# Antibody Fv variants against ribosomal RNA large subunit methyltransferase H

The target was ribosomal RNA large subunit methyltransferase H, with the sequence: MKIHIVVVGKPKLAYAKQGFAEYLSRLQRLHTVRVTHIADKHAYNSGEILAVTHGSVRIVLEIEGKQYDSEALAKFLKHREIDSKEISILIGGPEGLPADVRNQANYLWSLGKHTLPHDLAMVVTLEALYRTSTINAGLPYHK

The starting antibody Fv, numbered sequentially along each chain, was: VH: QITLKESGPTLVKPTQTLTLTCTFSGFSESADDIEISWIRQPPGKALEWLASILDEEFKSYNPSLKSRLTVTKDTSKNQVVLTMTNMDPVDTATYYCARMIKMLFVYWGQGTLVTVSS VL: DIQMTQSPSSLSTSVGDRVTITCRASQDVDKKLAWYQQKPGKAPKLLIYDASNLQSGVASRFSGSGSGTDFTFTISSLQPEDVATYFCQQYTDYPFTFGQGTKLEIK

Predicted complex (target, then binder):
């Protein structure tokens, strides 16, 4: 399927650079995955963020969003693959995404109630997508 | 035979909450895989998409109405329920449920006219 | 929201005539546009998806074309049973939005 990772900034810490690259590589073996990094100074440019995600199903990372289990997310992604629609995963900066972007989100996804550092949130998001993808591919990763 | 059927009140007073039930049957897929949408049509006007539900974790709502809408699904009963709060005469419409496939509304119920009036 | 504008709002023509209805989107919807037929007192019926693909079981006299913002729906030879209101729908972005409809009648 087509996945677009739209993230404010880039991983800064060594562990996060390595983790992001690792899970991105794994995802790219299973999907057509592209990444757009939004510069920090453009983090509140809702027009740009909406333009680069136009026509996609937008899932916005939000602490108050829904905590999806891996099986539910796997079923959802399988349905969207049938639609031939791109899925955009939007990861905001420390202050989140603009209200306009959140209002245009088809779904709000929470990684949990505990606040994560931005670098770690990027890695966790890609790992969660990979885990979900292994369920749909029948790979022995998810227990 | 594939069917969708809307049920609920046909008359609602202003400020009351509308609850409509869609019962679907005859699809070869599991109920867990049946994605249902609610669409309404005011008399003589365009259709308006209200909500869609795949399961309790994946629901989507029309942004203009989402503060008033709740959609739930009970796969054991093959039912989807729409709740719309604070009804107003402008909400008078025929309410349809439909099976959504590839973002298209492929199978429709017959609809139920809901009139909002004192 | 992406606004869908249909033209004309109503049309009266004769059996056997060619019918053309247009739909314009306020933003680019690529080819994610559908056409529905709604007969009086009935639910809509999907005729065309992805701008030009005929839904299964739909008569070949119905066709669609276009991409981006401008779309056309055509009935090559009008039949009596085609009296209905016709709607376009975009499914590029949420919310899904519909045209206001074109009412088709026979003289």
């Amino acid at each position: 399927m087509k996945i677009h990772i739209v993230v404010v900034g880039k991983p800064k810490l060594a562990y996060a650079k390595q983790g992001f690259a690792e899970y991105l590589s794994r995802l790219q073996r299973l999907h057509t995955v592209r990444v757009t990094h939004i510069a920090d100074k453009h983090a509140y440019n809702s027009g740009e963020i909406l333009a680069v995600t136009h026509g996609s199903v937008r899932i916005v990372l939000e602490i108050e969003g829904k905590q999806y289990d891996s099986e539910a997310l796997a079923k959802f992604l399988k349905h969207r693959e049938i639609d031939s629609k791109e899925i955009s995963i939007l990861i905001g900066g420390p202050e989140g995404l603009p209200a306009d972007v959140r209002n245009q989100a088809n779904y709000l996804w929470s990684l949990g109630k505990h606040t994560l550092p931005h670098d770690l949130a990027m890695v966790v998001t890609l790992e969660a997508l990979y885990r979900t993808s292994t369920i749909n591919a029948g790979l022995p990763y998810h227990k | 035979q594939i069917t969708l059927k809307e049920s609920g009140p046909t008359l609602v007073k202003p400020t009351q909450t509308l609850t409509l039930t869609c019962t679907f049957s005859g699809f070869s897929e599991s109920a867990d895989d049946i994605e249902i949408s609610w669409i309404r049509q005011p008399p003589g006007k365009a259709l308006e998409w209200l909500a869609s539900i795949l399961d309790e974790e994946f629901k989507s709502y029309n942004p203009s109405l989402k503060s008033r809408l709740t959609v739930t699904k009970d796969t054991s009963k093959n039912q989807v329920v729409l709740t719309m709060t604070n009804m107003d005469p402008v909400d008078t419409a025929t309410y349809y449920c439909a099976r959504m496939i590839k973002m298209l509304f492929v199978y429709w119920g017959q609809g139920t006219l809901v009139t909002v009036s004192s | 929201d992406i606004q869908m504008t249909q033209s004309p709002s109503s049309l009266s023509t004769s059996v056997g005539d060619r019918v053309t209805i247009t739909c314009r989107a306020s933003q680019d919807v690529d080819k994610k546009l559908a056409w529905y037929q709604q007969k009086p007192g009935k639910a809509p019926k999907l005729l065309i998806y992805d701008a030009s693909n005929l839904q299964s079981g739909v008569a070949s006299r119905f066709s669609g074309s276009g991409s981006g913002t401008d779309f056309t729906f055509t009935i090559s030879s009008l039949q009596p049973e085609d009296v209905a209101t016709y709607f376009c729908q975009q499914y590029t972005d949420y919310p899904f939005t519909f045209g206001q409809g074109t009412k088709l009648e026979i003289k």

All structures and effects on binding described here came from computational prediction, and none was measured in a laboratory.

## Acidic residues of CDR-H1 and CDR-L3

The first step made the heavy-chain mutation D32S, at an aspartate whose backbone hydrogen-bonded to target Lys75. It was predicted to be harmless but brought no gain, so the starting design remained the current lead. Serine kept the bond, as might be expected of a contact made through the backbone.

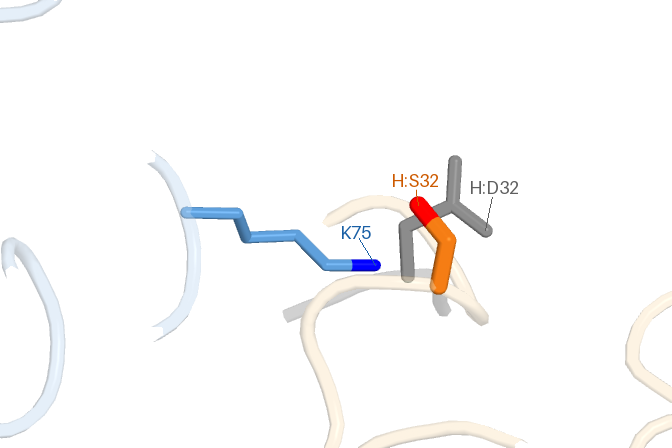
Heavy-chain D32S beside target Lys75, with the old side chain in gray, the new one in orange and target residues in blue. Throughout, dashed lines are the polar contacts of just the one model drawn; the text counts only contacts that most of the models share.

Next door, heavy-chain D33N removed the charge from a residue that hydrogen-bonded to target His79. Predicted affinity was lower, and the mutation was dropped. The variant could not be placed reliably on the target, but because asparagine closely matches aspartate in shape, the charge probably mattered.

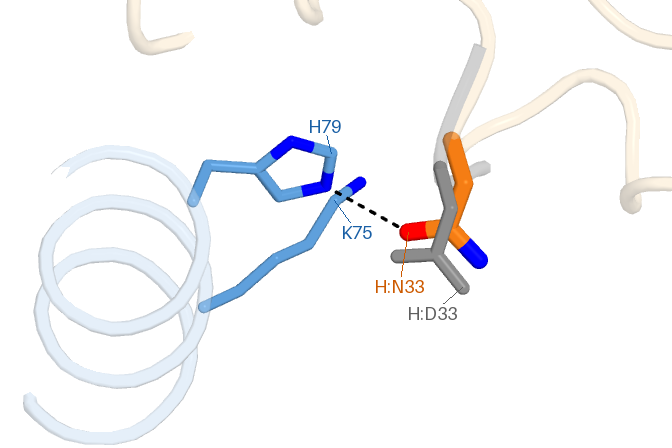
Heavy-chain D33N with target Lys75 and His79.

Light-chain D93S replaced an aspartate that hydrogen-bonded to target His54 and the Gly55 backbone and formed a salt bridge with target Arg58. The variant was expected to be a far weaker binder and was set aside. Its binding geometry was uncertain, although a short, neutral serine seemed unlikely to sustain that polar network.

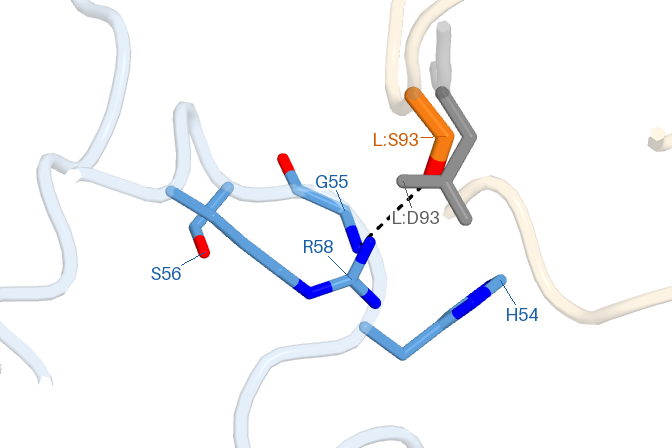
Light-chain D93S with target His54, Gly55, Ser56 and Arg58.

## The heavy-chain loops and their light-chain neighbours

Heavy-chain M103D altered a CDR-H3 methionine that lay against target Arg80, Asp83 and Lys85. The modelled interaction became weaker, and methionine was retained. Aspartate formed salt bridges with both basic residues but sat close to the like-charged target Asp83, while heavy-chain Leu54 lost contact with target Phe76. Repulsion and lost packing may have outweighed the new ion pairs.

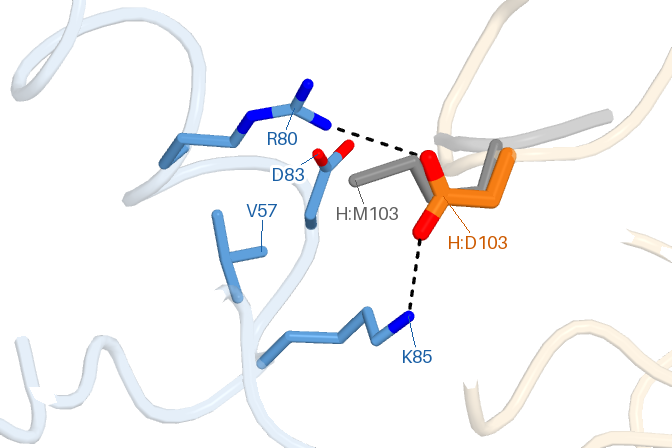
Heavy-chain M103D among target Val57, Arg80, Asp83 and Lys85.

In CDR-H2, heavy-chain K59D reversed the charge of a lysine that only grazed target Asn106 and Tyr107. Predicted affinity was much higher, and this variant became the current lead. The aspartate formed a salt bridge with target Lys66, which also gained a backbone hydrogen bond with heavy-chain Glu56. Removing a positive charge from the vicinity of a target lysine was a plausible source of the benefit.

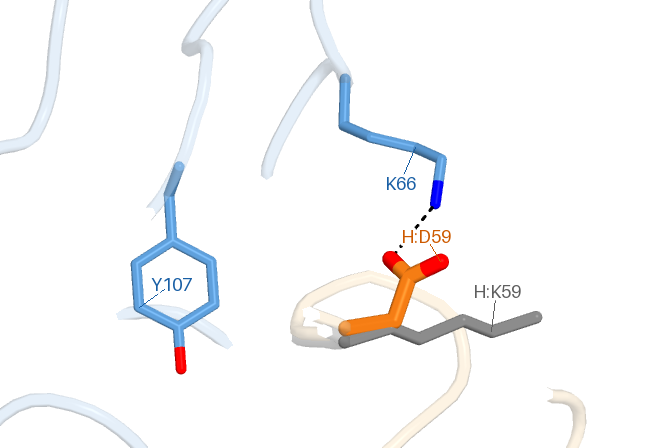
Heavy-chain K59D with target Lys66 and Tyr107.

The following step combined heavy-chain S60R with light-chain D28L/Y91H. The serine had rested against target Tyr107, while the aspartate and tyrosine had made backbone hydrogen bonds to target His54 and Lys85, respectively. Together the mutations were predicted to diminish binding sharply, and none was kept. No dependable arrangement of the complex emerged, and the loss could not be assigned to any single change.

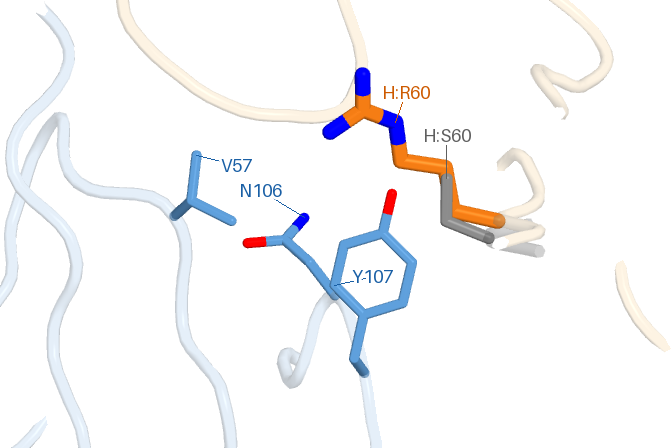
Heavy-chain S60R with target Val57, Asn106 and Tyr107.

Heavy-chain D32W put a large aromatic side chain at the position whose backbone bonded to target Lys75. The modelled interaction became much weaker, leaving the current lead in place. Tryptophan made only glancing contact with that lysine, which also lost its salt bridge to heavy-chain Asp55. Since serine had been tolerated, bulk was a likelier cause than the missing charge.

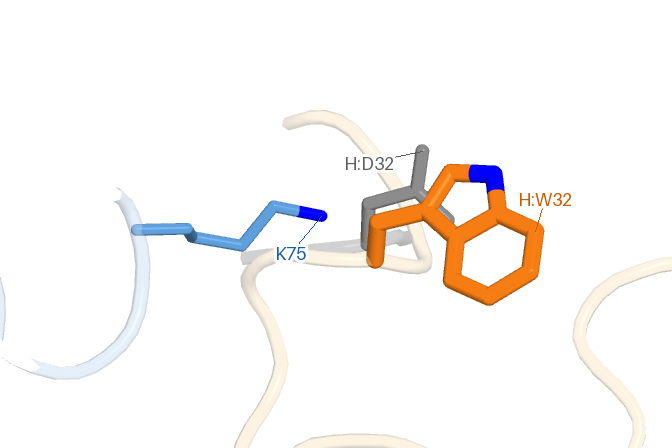
Heavy-chain D32W beside target Lys75.

Heavy-chain S30P/S60T was then paired with light-chain T92Y. Heavy-chain Ser30 had no persistent target contact, heavy-chain Ser60 lay against target Tyr107, and light-chain Thr92 made a backbone hydrogen bond to target Lys85. The variant was expected to be a stronger binder and became the current lead.

Heavy-chain Thr60 contacted both target Asn106 and Tyr107 and hydrogen-bonded to the Asn106 backbone. Light-chain Tyr92 kept the bond to target Lys85 and settled against target His54 and Gly55, whereas the proline found no stable partner. Elsewhere, target Lys75 exchanged its bonds with heavy-chain Asp32 and Asp55 for a salt bridge with heavy-chain Asp33, and heavy-chain Lys66 reached the backbone of target Asn103. Fuller packing may have helped, but the mutations were not tested separately.

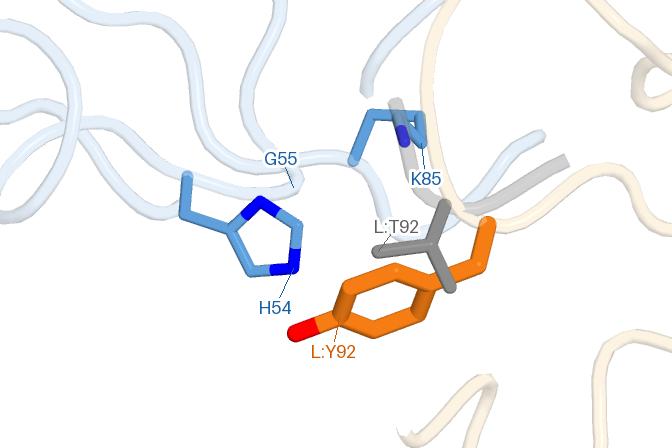
Light-chain T92Y with target His54, Gly55 and Lys85.

Heavy-chain D55G removed a side chain that by now only brushed target Ala72. The mutation was predicted to be helpful and was carried into the current lead. Glycine made no lasting target contact, and heavy-chain Glu35 now lay near the like-charged target Asp83, so the contacts did not explain the gain. Greater backbone freedom in the loop was one possibility.

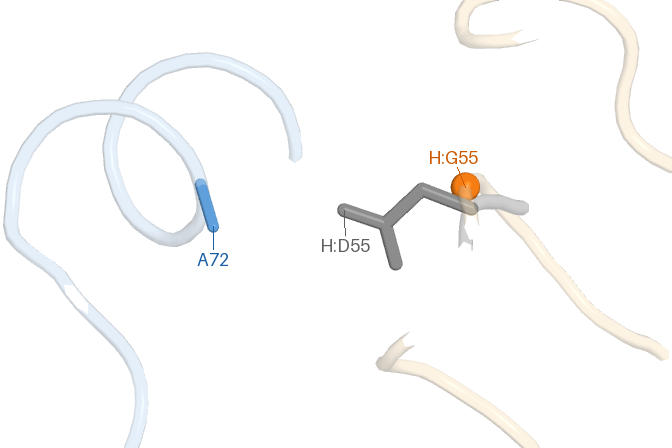
Heavy-chain D55G near target Ala72.

The next step joined heavy-chain D32S/T60Y to light-chain Y94D. In the current lead, heavy-chain Asp32 lay against target Lys75 and formed a salt bridge with it, heavy-chain Thr60 engaged target Asn106 and Tyr107, and light-chain Tyr94 rested on target Asn106. Predicted affinity was lower, and the combination was discarded. The new serine and aspartate hydrogen-bonded to target Lys75 and Asn106, respectively, while the new tyrosine kept threonine's packing partners but lacked its bond to the target backbone. Any of these exchanges could have contributed.

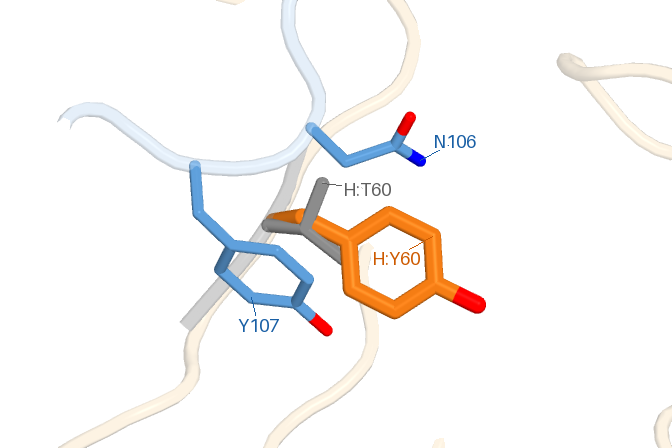
Heavy-chain T60Y with target Asn106 and Tyr107.

Heavy-chain M103H again replaced the methionine lying along target Arg80, Asp83 and Lys85. It was predicted to be harmful and was not adopted. Histidine hydrogen-bonded to target Asp83 but gave up the contact with Arg80, and light-chain Asp93 lost its hold on target His54. Taken with the aspartate result, this suggested that a flexible, nonpolar side chain fitted among these charged residues better than a polar one.

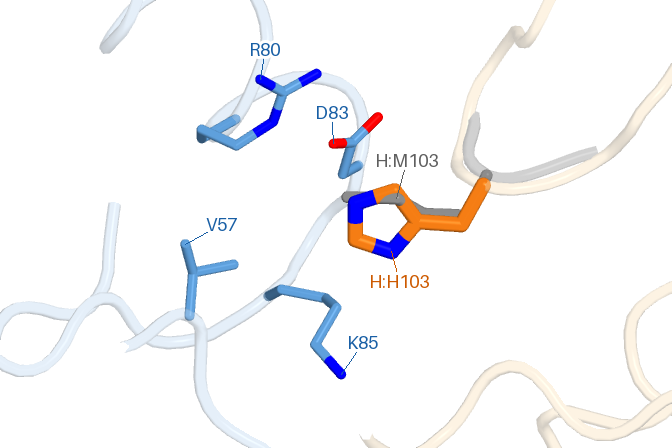
Heavy-chain M103H among target Val57, Arg80, Asp83 and Lys85.

## Positions facing target Lys66 and Lys75

Heavy-chain D59S removed the carboxylate paired with target Lys66. Predicted affinity was about the same, and the current lead kept its aspartate. Serine only skimmed target Asn106 and Tyr107, while heavy-chain Thr60 gained a hydrogen bond to that asparagine. The salt bridge thus appeared dispensable, and the earlier benefit of K59D may have come mostly from losing the lysine.

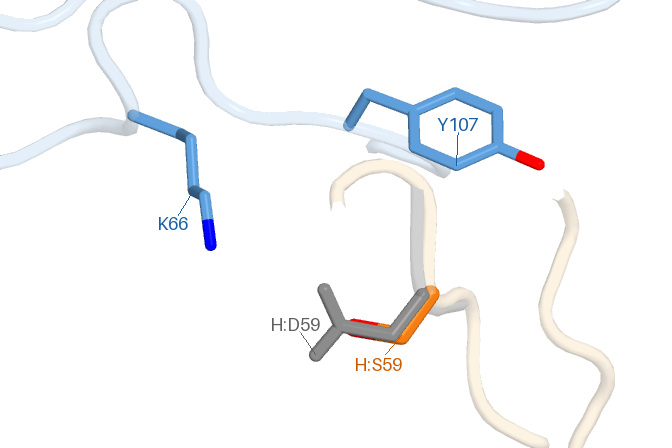
Heavy-chain D59S with target Lys66 and Tyr107.

Heavy-chain D32E lengthened the acid that touched and ion-paired with target Lys75. The modelled interaction was essentially unchanged, and the current lead stood. Glutamate preserved the salt bridge without the packing, consistent with a site that accepted several modestly sized polar residues.

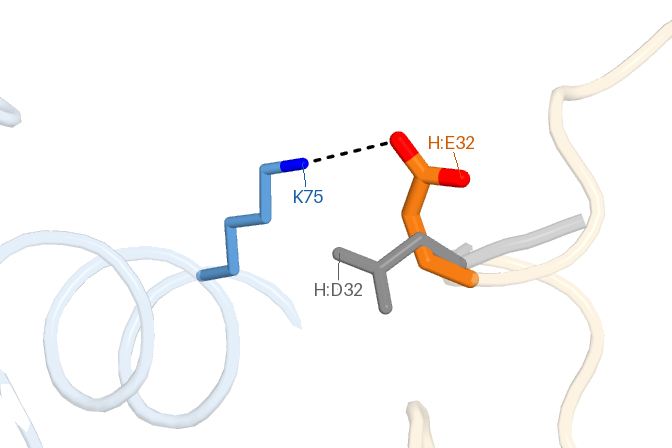
Heavy-chain D32E beside target Lys75.

Heavy-chain D59E similarly extended the salt-bridge partner of target Lys66. It was predicted to be harmless, with no advantage, and was not carried forward. Glutamate formed the same bridge, suggesting that side-chain length mattered little here.

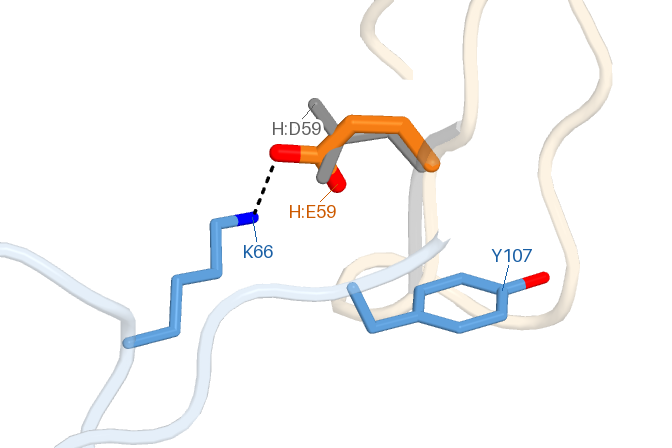
Heavy-chain D59E with target Lys66 and Tyr107.

## Aromatic contacts of CDR-L3 and CDR-H2

Light-chain Y92F removed the hydroxyl from a tyrosine that covered target His54 and Gly55 and made a backbone hydrogen bond to target Lys85. The variant was expected to be a comparable binder, and tyrosine stayed. Phenylalanine reproduced these contacts, although hydrogen bonds from light-chain Gln27 to target His54 and from heavy-chain Lys66 to the target Arg102 backbone disappeared. The hydroxyl therefore seemed unnecessary.

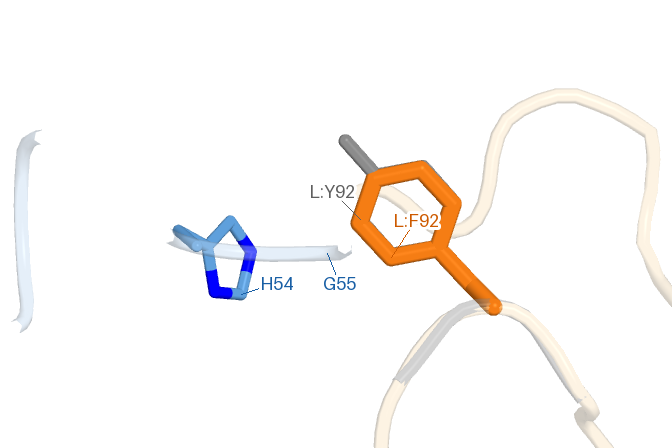
Light-chain Y92F with target His54 and Gly55.

Heavy-chain E35V/F58H/T60S changed the glutamate that paired with target Arg80, the phenylalanine nestled among target Tyr68, Ala72, Leu73, Phe76 and Tyr107, and the threonine at target Asn106 and Tyr107. The set was predicted to diminish binding greatly and was rejected. The modelled complex was too uncertain for new contacts to be read. Losing a salt bridge or placing a polar ring against a hydrophobic patch could each have been costly, but neither effect was isolated.

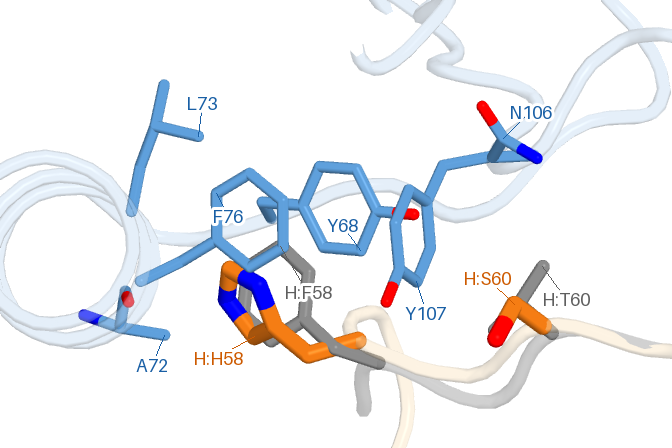
Heavy-chain F58H/T60S, superimposed on the current lead's pose, with target Tyr68, Ala72, Leu73, Phe76, Asn106 and Tyr107.

## The interface as a whole

The best design of the series carried heavy-chain S30P/D55G/K59D/S60T and light-chain T92Y. Its interface was modelled with confidence, and it was expected to be a much stronger binder than the starting Fv.

Its sequence was: VH: QITLKESGPTLVKPTQTLTLTCTFSGFSEPADDIEISWIRQPPGKALEWLASILGEEFDTYNPSLKSRLTVTKDTSKNQVVLTMTNMDPVDTATYYCARMIKMLFVYWGQGTLVTVSS VL: DIQMTQSPSSLSTSVGDRVTITCRASQDVDKKLAWYQQKPGKAPKLLIYDASNLQSGVASRFSGSGSGTDFTFTISSLQPEDVATYFCQQYYDYPFTFGQGTKLEIK

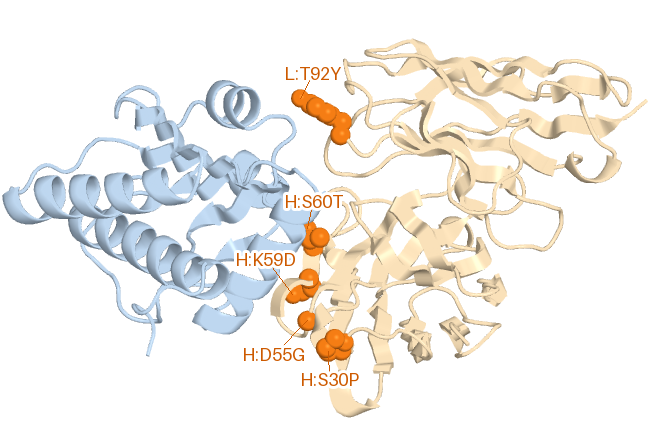
The whole final complex, with the target in pale blue, the binder in pale orange and side chains that differ from the start as orange spheres.

The predictions favored nonpolar packing surrounded by polar contacts. Heavy-chain Phe58 and Leu54 covered the surface around target Phe76, and heavy-chain Met103 lay along target Arg80, Asp83 and Lys85. Aspartate was preferred to the neutral replacements tried at heavy-chain position 33, facing target Lys75 and His79, and at light-chain position 93, facing target His54 and Gly55. Heavy-chain Glu35, Phe58 and Thr60, light-chain Tyr94 and an aromatic ring at light-chain position 92 all belonged to the favored interface, although evidence for their benefit came only from combined mutations.

The models also preferred glycine to aspartate at heavy-chain position 55, and accepted aspartate, glutamate or serine at heavy-chain positions 32 and 59. The heavy-chain features they disfavored were a bulky tryptophan at position 32, a lysine at position 59 near target Lys66, and a charged or polar substitute for Met103, even one that made new salt bridges or hydrogen bonds.